# A minibinder for an actinomycete nuclear transport factor 2 family protein

The target was a nuclear transport factor 2 family protein from Actinomycetes.

Target sequence: MRLDYTSLNGGEPVVLGPGQIVDAWERGLGGYDATHHMITNHLVEVTGDTAVCTASFQATHRLENRFGSPLWTLGGTYRFDLVREGDWKIGGLVMTATWADGNQQLATLAAEGR

Starting binder: MKKDFEKYSKSEFKDLLASLSNEEAEEVFEEIAKSDGGNDYVFLFFALIIAYALDTKNFDLLREFAKYFR

Structure prediction before any mutation:
């Protein structure tokens, strides 16, 4: 599965196996006290055995700490590229971050185990 | 409950996932993934499953859903 988070993290898109993707999300998000991924405005285009789903998102992250605000929010869009190989599967995910607000230092604290 | 997912609202689908064991939820994933190409809500529910698993920190459930990552 292709992951493109380059709008937030820079670098290049990567191709990861299913277990690697979940491990990366667990390392990045599992350290927060709470997260809330709000996903809306889904648009789908199906062409035979392929599909594209786009959506808007806001992801709020909460981590209590002694240094600043416990909150930060990321906003943008997702694009899911899907393929039917027997079952429908996700072949790619692009996250396009268009704005962020709050204490982004929480991302480092969450990843380091606070 | 393995049928007619196209009739579920987002709220009803999240309530369904919250009521299920991980094993029962895997059956729901399979039913959604088998849908023919004329069912646009499949892709909506794929996004909702990921968001739900992340926000509940159910990484075991997310690993089961990752079978649908190519």
């Amino acid at each position: 599965m292709r992951l493109d988070y380059t709008s937030l993290n820079g670098g290049e898109p990567v191709v990861l196996g299913p277990g690697q993707i979940v491990d990366a999300w667990e390392r990045g998000l599992g350290g927060y006290d709470a997260t809330h991924h709000m996903i809306t405005n889904h648009l789908v285009e199906v062409t035979g055995d392929t599909a594209v789903c786009t959506a808007s998102f806001q992801a709020t992250h909460r981590l209590e700490n002694r240094f600043g605000s416990p909150l930060w929010t990321l906003g943008g869009t997702y694009r899911f590229d899907l393929v039917r190989e027997g079952d429908w599967k996700i072949g790619g995910l692009v996250m396009t971050a268009t704005w962020a607000d709050g204490n982004q230092q929480l991302a480092t604290l969450a990843a380091e185990g606070r | 409950m393995k049928k007619d997912f196209e009739k579920y609202s987002k709220s009803e689908f999240k309530d369904l996932l919250a009521s299920l064991s991980n094993e029962e939820a895997e059956e729901v994933f399979e039913e959604i993934a088998k849908s023919d190409g004329g069912n646009d809500y499949v892709f909506l529910f794929f996004a909702l499953i990921i968001a739900y698993a992340l926000d509940t920190k159910n990484f075991d459930l997310l690993r089961e859903f990752a079978k649908y990552f190519r």

All structures and changes in binding described here were computed, and none was measured experimentally.

## The loops and the central helix

The first design made two substitutions in the binder, Lys34→Tyr and Lys57→Leu. Lys34 had grazed target Arg84 and Asp87, while Lys57 hydrogen-bonded to the target backbone at Gly30 and Tyr32. Predicted affinity fell sharply, and the starting binder remained the working design. Tyr34 bonded to target Asp87, but Leu57 lost lysine's bonds, and binder Ser35 lost its backbone bond to target Trp88. Either loss may have mattered.

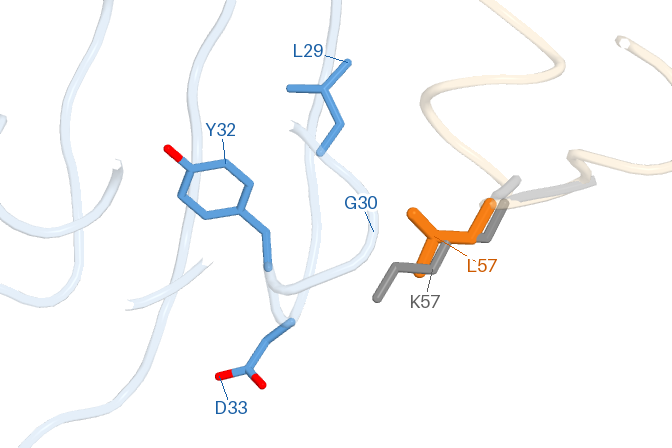
Lys57→Leu near target Leu29, Gly30 and Tyr32, with the old side chain gray, the new one orange and target residues blue. Throughout, dashed lines are the polar contacts of just the one model drawn; the text follows the consensus of the predictions, so the two can differ.

Asp40→Gly and Phe59→Trp replaced residues resting on target Val44 and on target Glu26 and Gly30, respectively. Predicted affinity held level, and neither was kept. Trp59 reached target Trp25 while Gly40 drew away from Val44, apparently an even exchange.

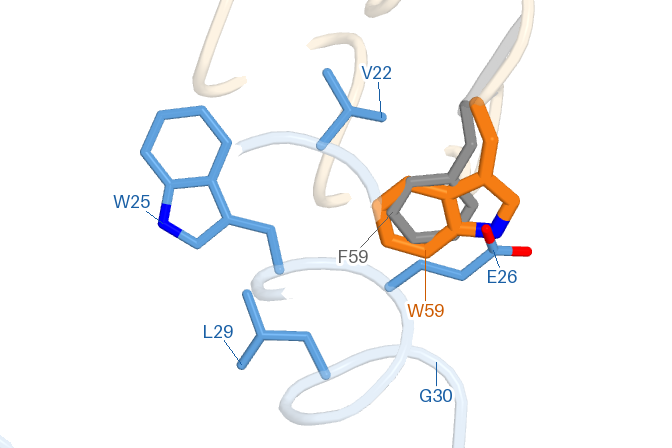
Phe59→Trp beside target Trp25, Glu26 and Gly30.

Next came Lys10→Tyr, Phe46→Glu and Asp55→Thr. Lys10 had only brushed the target, Phe46 lay against target Leu82, Trp88 and Ile90, and Asp55 hydrogen-bonded to target Thr35 and His37. The modelled interface deteriorated severely, and the design was dropped. No reliable pose emerged, so its contacts could not be read, though placing a carboxylate in a hydrophobic patch was plausibly costly.

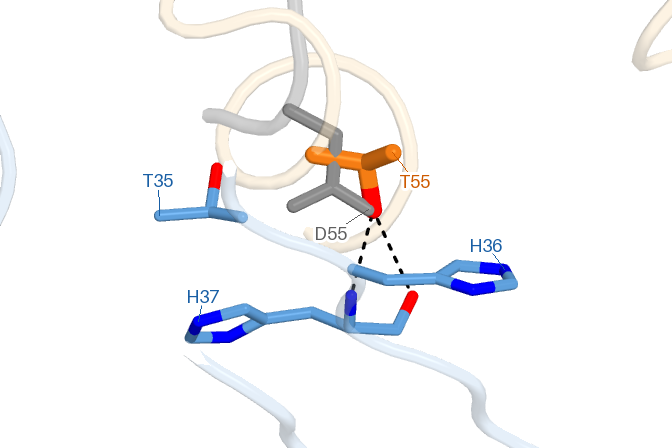
Asp55→Thr with target Thr35, His36 and His37.

Asp40→Lys and Phe59→Glu were combined with Phe69→Thr, whose original ring touched target Met1, Pro18, Ile21, Trp25 and Ile90. The set was predicted to weaken binding and was discarded. Lys40 still met target Val44, but Thr69 retained only Met1 and Ile21, and Glu59 sat near target Glu26. Charge repulsion and reduced packing were both possible causes.

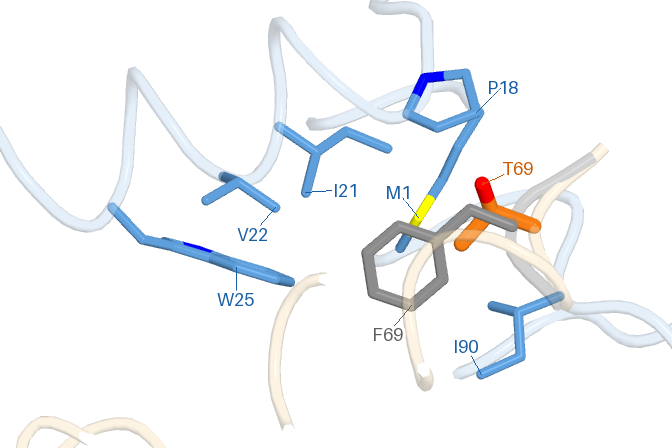
Phe69→Thr among target Met1, Pro18, Ile21, Trp25 and Ile90.

Phe69→Ile changed the same ring, together with Leu44→Phe, beside target His42, and Leu54→Gln, against target Trp25, Leu29 and His37. The modelled interaction was essentially unchanged, so the working design stood. Ile69 and Gln54 both shed contacts, perhaps offset by Phe44 extending to target Ile39 and Cys53.

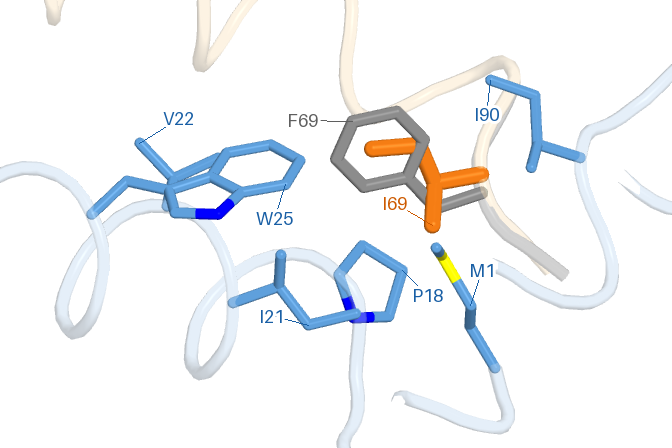
Phe69→Ile with target Met1, Pro18, Ile21 and Trp25.

Lys10→Tyr returned with Phe43→Tyr and Phe46→Leu. The two phenylalanines had shared target Leu82 and Trp88, with Phe43 also covering target Val44, Val46, Ala51 and Cys53. Predicted affinity dropped steeply, and nothing was retained. Tyr10 bonded to the backbone of target His37 and Tyr43 kept most of its neighbours, but Leu46 held only target Ile90. Binder Ala33 and Ser35 also lost their backbone bonds to Trp88, suggesting that this edge of the interface had loosened.

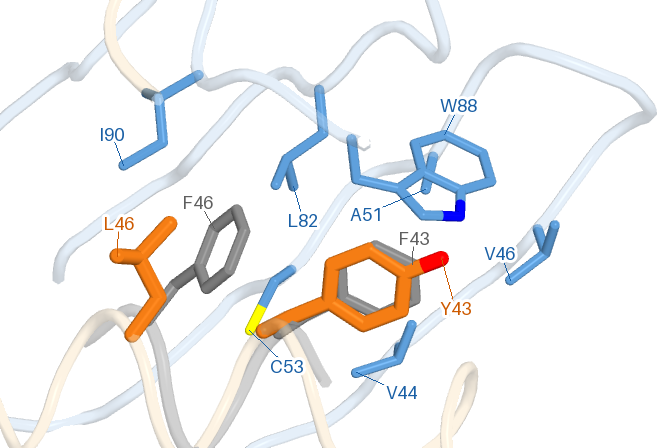
Phe43→Tyr and Phe46→Leu near target Val44, Leu82, Trp88 and Ile90.

## The C-terminal helix and the hydrophobic face

Ala66→Ser altered a residue touching target Pro18, and Lys67→Glu one that skimmed target Lys89. The pair was predicted to impair binding greatly and was set aside. The contacts stayed the same and offered no explanation.

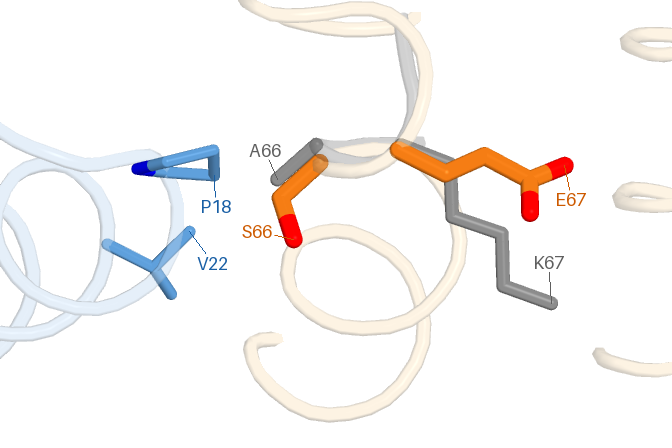
Ala66→Ser and Lys67→Glu, with target Pro18 and Val22.

Ala66→Ser appeared again with Gly38→Ser, at a loop position without stable target contact, and Ala47→Thr, where alanine met target Phe80. The modelled interface improved, and this became the working design. Thr47 kept Phe80 and added a hydrogen bond to target His42, a plausible source of the gain, since threonine offers both a methyl and a hydroxyl. The tolerance of Ser66 here cast suspicion on Glu67 in the preceding design.

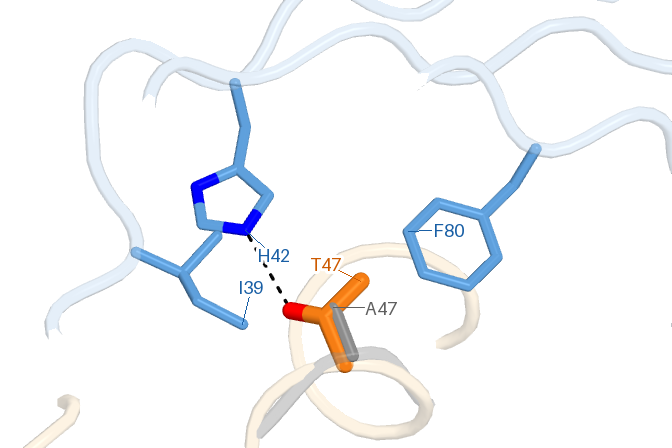
Ala47→Thr near target Ile39, His42 and Phe80.

Phe43→Ala removed the ring spanning target Val44 to Trp88, alongside Leu44→Thr, next to target His42, and Phe59→Trp, over target Glu26 and Gly30. Predicted affinity rose, and all three entered the working design. Ala43 still touched target Val44, Cys53 and Leu82, Thr44 stayed on His42, and Trp59 added target Trp25. Because Trp59 had brought no net gain earlier, the smaller side chains may have helped the helix settle.

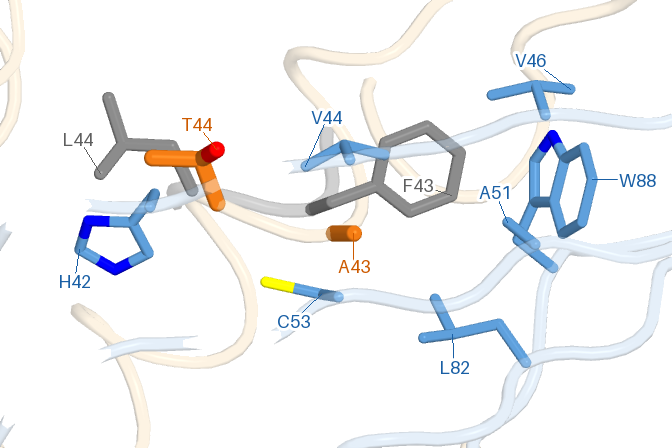
Phe43→Ala and Leu44→Thr facing target His42, Val44, Cys53 and Leu82.

Lys10→Gln and Leu48→Ala changed residues at the fringe of target His42, while Phe46→Leu changed the ring on target Leu82, Trp88 and Ile90. The modelled interaction became much weaker, and the design was abandoned. Gln10 bonded to the backbone of target Ile39, but Ala48 made no lasting contact, Leu46 hardly reached its patch, and binder Ala43 lost target Val44 and Leu82. Leucine probably could not replace the broad aromatic face, although binder positions 10 and 46 always changed together.

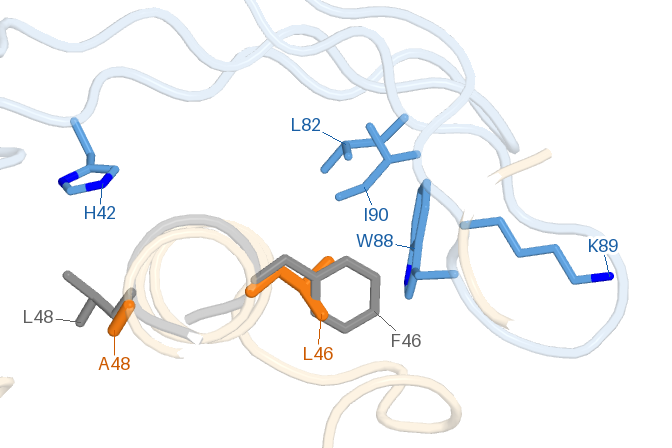
Phe46→Leu and Leu48→Ala, with target His42, Leu82, Trp88 and Ile90.

Asp40→Gln, against target Val44, was paired with Phe65→Tyr, in glancing contact with target Ile90. Predicted affinity fell, and both were left behind. Each kept its contact, but binder Ser35 again lost its bond to target Trp88, hinting at a disturbed loop.

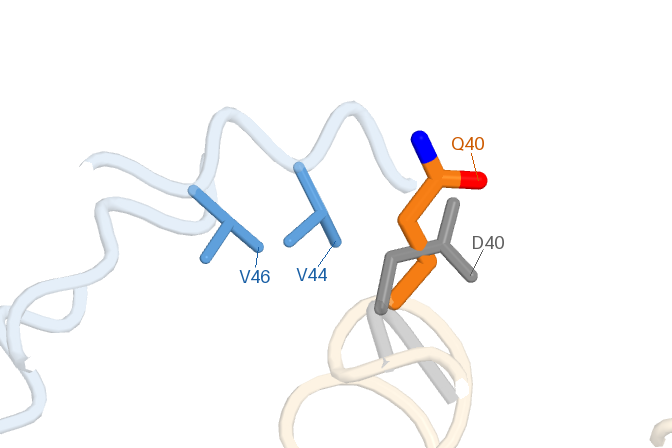
Asp40→Gln beside target Val44 and Val46.

## The polar contacts and the rim

Asp55→Pro, Phe69→Leu and Arg70→Asp replaced the hydrogen-bonding partner of target Thr35 and His37, the ring beside target Met1, and a salt bridge to target Glu85. They were predicted to weaken binding substantially and were not adopted. Leu69 kept most of its packing, but Pro55 made no hydrogen bonds and Asp70 brought like charge near Glu85. Proline may also have strained the helix.

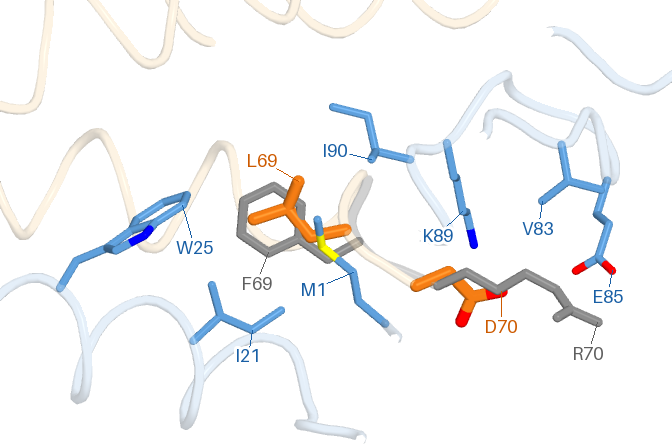
Phe69→Leu and Arg70→Asp near target Met1, Trp25, Glu85 and Ile90.

Lys57→Gly, Arg63→Lys and Arg70→Gln changed residues bonded, respectively, to target Gly30 and Tyr32, to target Asp23 and Glu26, and to target Glu85. Predicted affinity barely moved, and the working design stayed. Gly57 and Lys63 lost their bonds, while Gln70 hydrogen-bonded to Glu85 and kept its backbone pairing. These side-chain interactions seemed dispensable, making Lys57's lost bonds a less likely explanation for the first design.

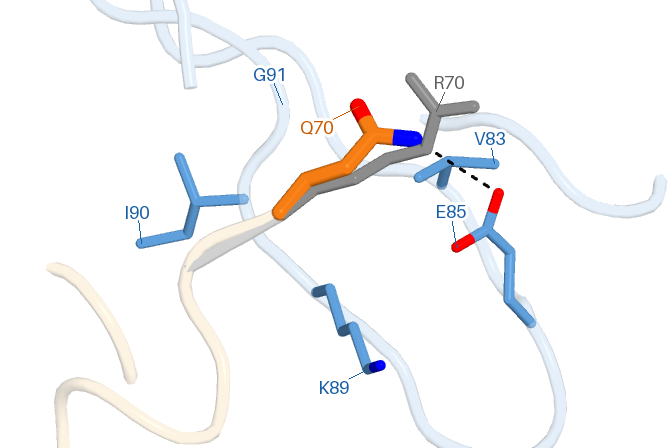
Arg70→Gln with target Glu85, Ile90 and Gly91.

Asp55→Asn, at target Thr35 and His37, came with Trp59→Ile, over target Trp25, Glu26 and Gly30, and Ser66→Tyr, on target Pro18. The modelled interface deteriorated, so none was kept. Tyr66 remained on Pro18, but Asn55 lost Thr35 and Ile59 traded Trp25 and Gly30 for target Val22. Either change could have loosened the fit.

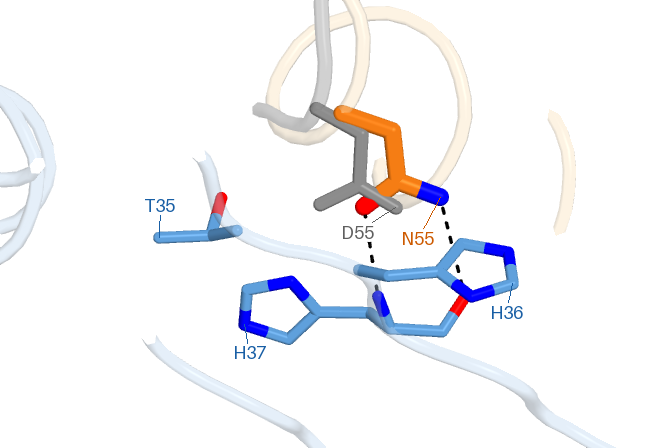
Asp55→Asn beside target Thr35, His36 and His37.

Ala33→Leu, Asp55→Glu and Arg70→Lys followed. Ala33 had paired backbones with target Trp88, Asp55 had engaged target Thr35 and His37, and Arg70 had bridged to target Glu85. The combination was predicted to impair binding heavily and was discarded. Lys70 preserved the bridge, but Glu55 lost its bonds to both target side chains, perhaps through its extra length. Binder Leu33 and Ser35 also no longer bonded to Trp88.

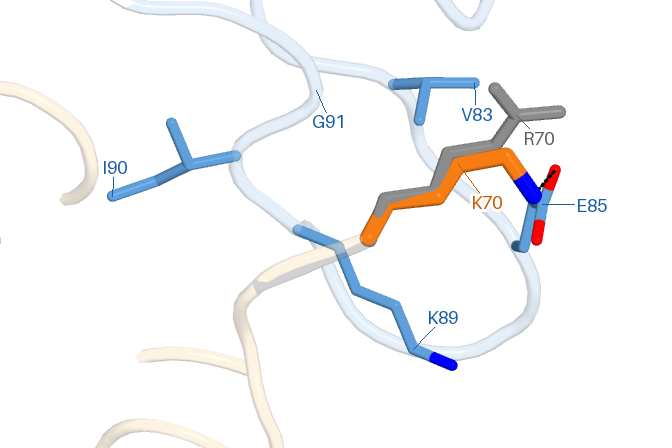
Arg70→Lys near target Glu85, Lys89 and Ile90.

Ser38→Gly reverted a residue without stable contacts, while Lys57→Tyr and Arg63→Asn again changed the partners of target Gly30 and Tyr32 and of target Asp23 and Glu26. The modelled interaction was about as strong as before, and these were not carried forward. Tyr57 bonded to the target backbone at Leu29 and Tyr32, and Asn63 formed no salt bridges. Both positions appeared permissive.

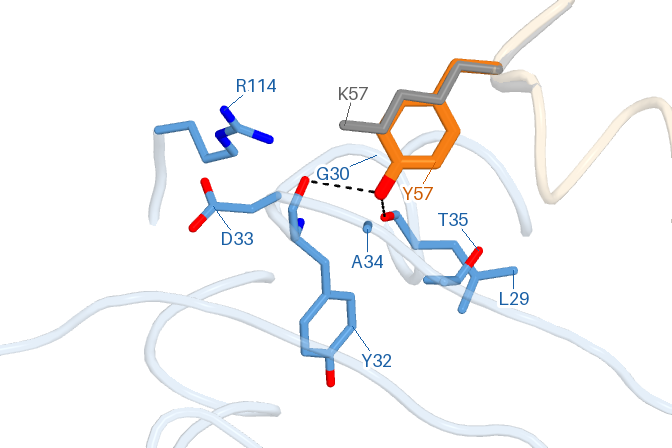
Lys57→Tyr alongside target Leu29, Gly30 and Tyr32.

Asp40→Gly, on target Val44, was then joined by Leu61→Met, which had no persistent target contact. The pair was predicted to improve binding and was adopted. Met61 stayed clear of the target and Gly40 only grazed it, but binder Asp36 gained a salt bridge to target Arg84 and a backbone bond to target Trp88. Glycine may have let the loop rearrange, although it had given no net gain in the earlier background.

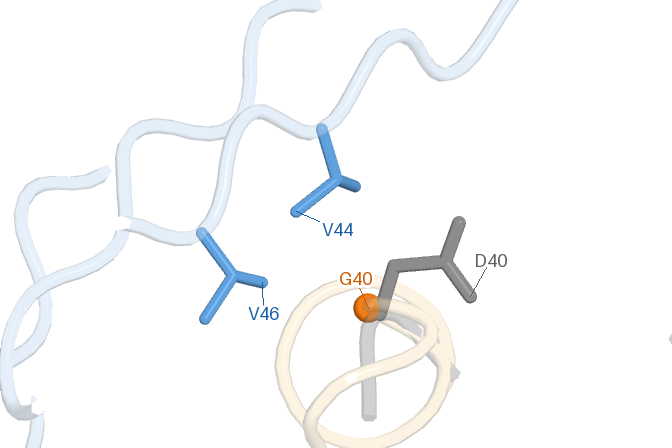
Asp40→Gly near target Val44 and Val46.

## The whole interface

That design was the best overall, with a confidently modelled interface and much higher predicted affinity than the start. It carried Gly38→Ser, Asp40→Gly, Phe43→Ala, Leu44→Thr, Ala47→Thr, Phe59→Trp, Leu61→Met and Ala66→Ser.

Final binder: MKKDFEKYSKSEFKDLLASLSNEEAEEVFEEIAKSDGSNGYVATFFTLIIAYALDTKNWDMLREFSKYFR

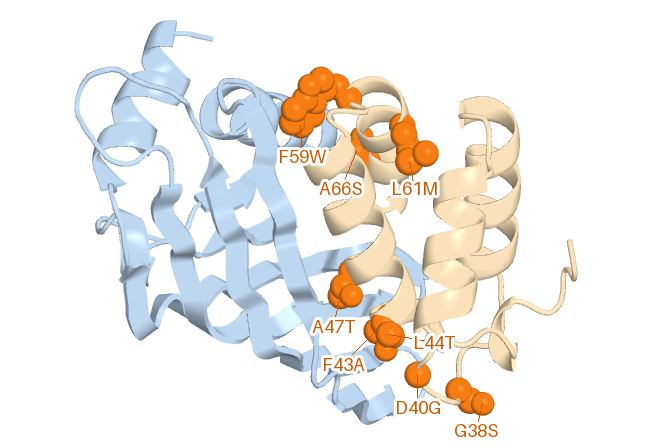
The final complex, with the target pale blue, the binder pale orange and substituted side chains as orange spheres.

No substitution was tested alone, so individual preferences remained inferences. The predictions favored an aromatic residue at binder position 46 against target Leu82, Trp88 and Ile90, and aspartate at binder position 55 against target Thr35 and His37. Every design replacing either fared worse, as did every design that broke binder Ser35's backbone bond to target Trp88.

Along the binder's central helix, they favored small side chains at 43 and 44, with threonine at 47 bonding to target His42, and glycine at 40 in the preceding loop. Binder Leu54, Trp59, Leu62 and Phe69 supplied hydrophobic cover for target Trp25, while binder Tyr68 and Arg70 paired with the target backbone. Binder positions 57 and 63 tolerated varied side chains. The predictions argued against bulk at binder position 33 and against acidic residues at 46, 59 and 70, which faced a hydrophobic patch or target glutamates, and possibly at 67.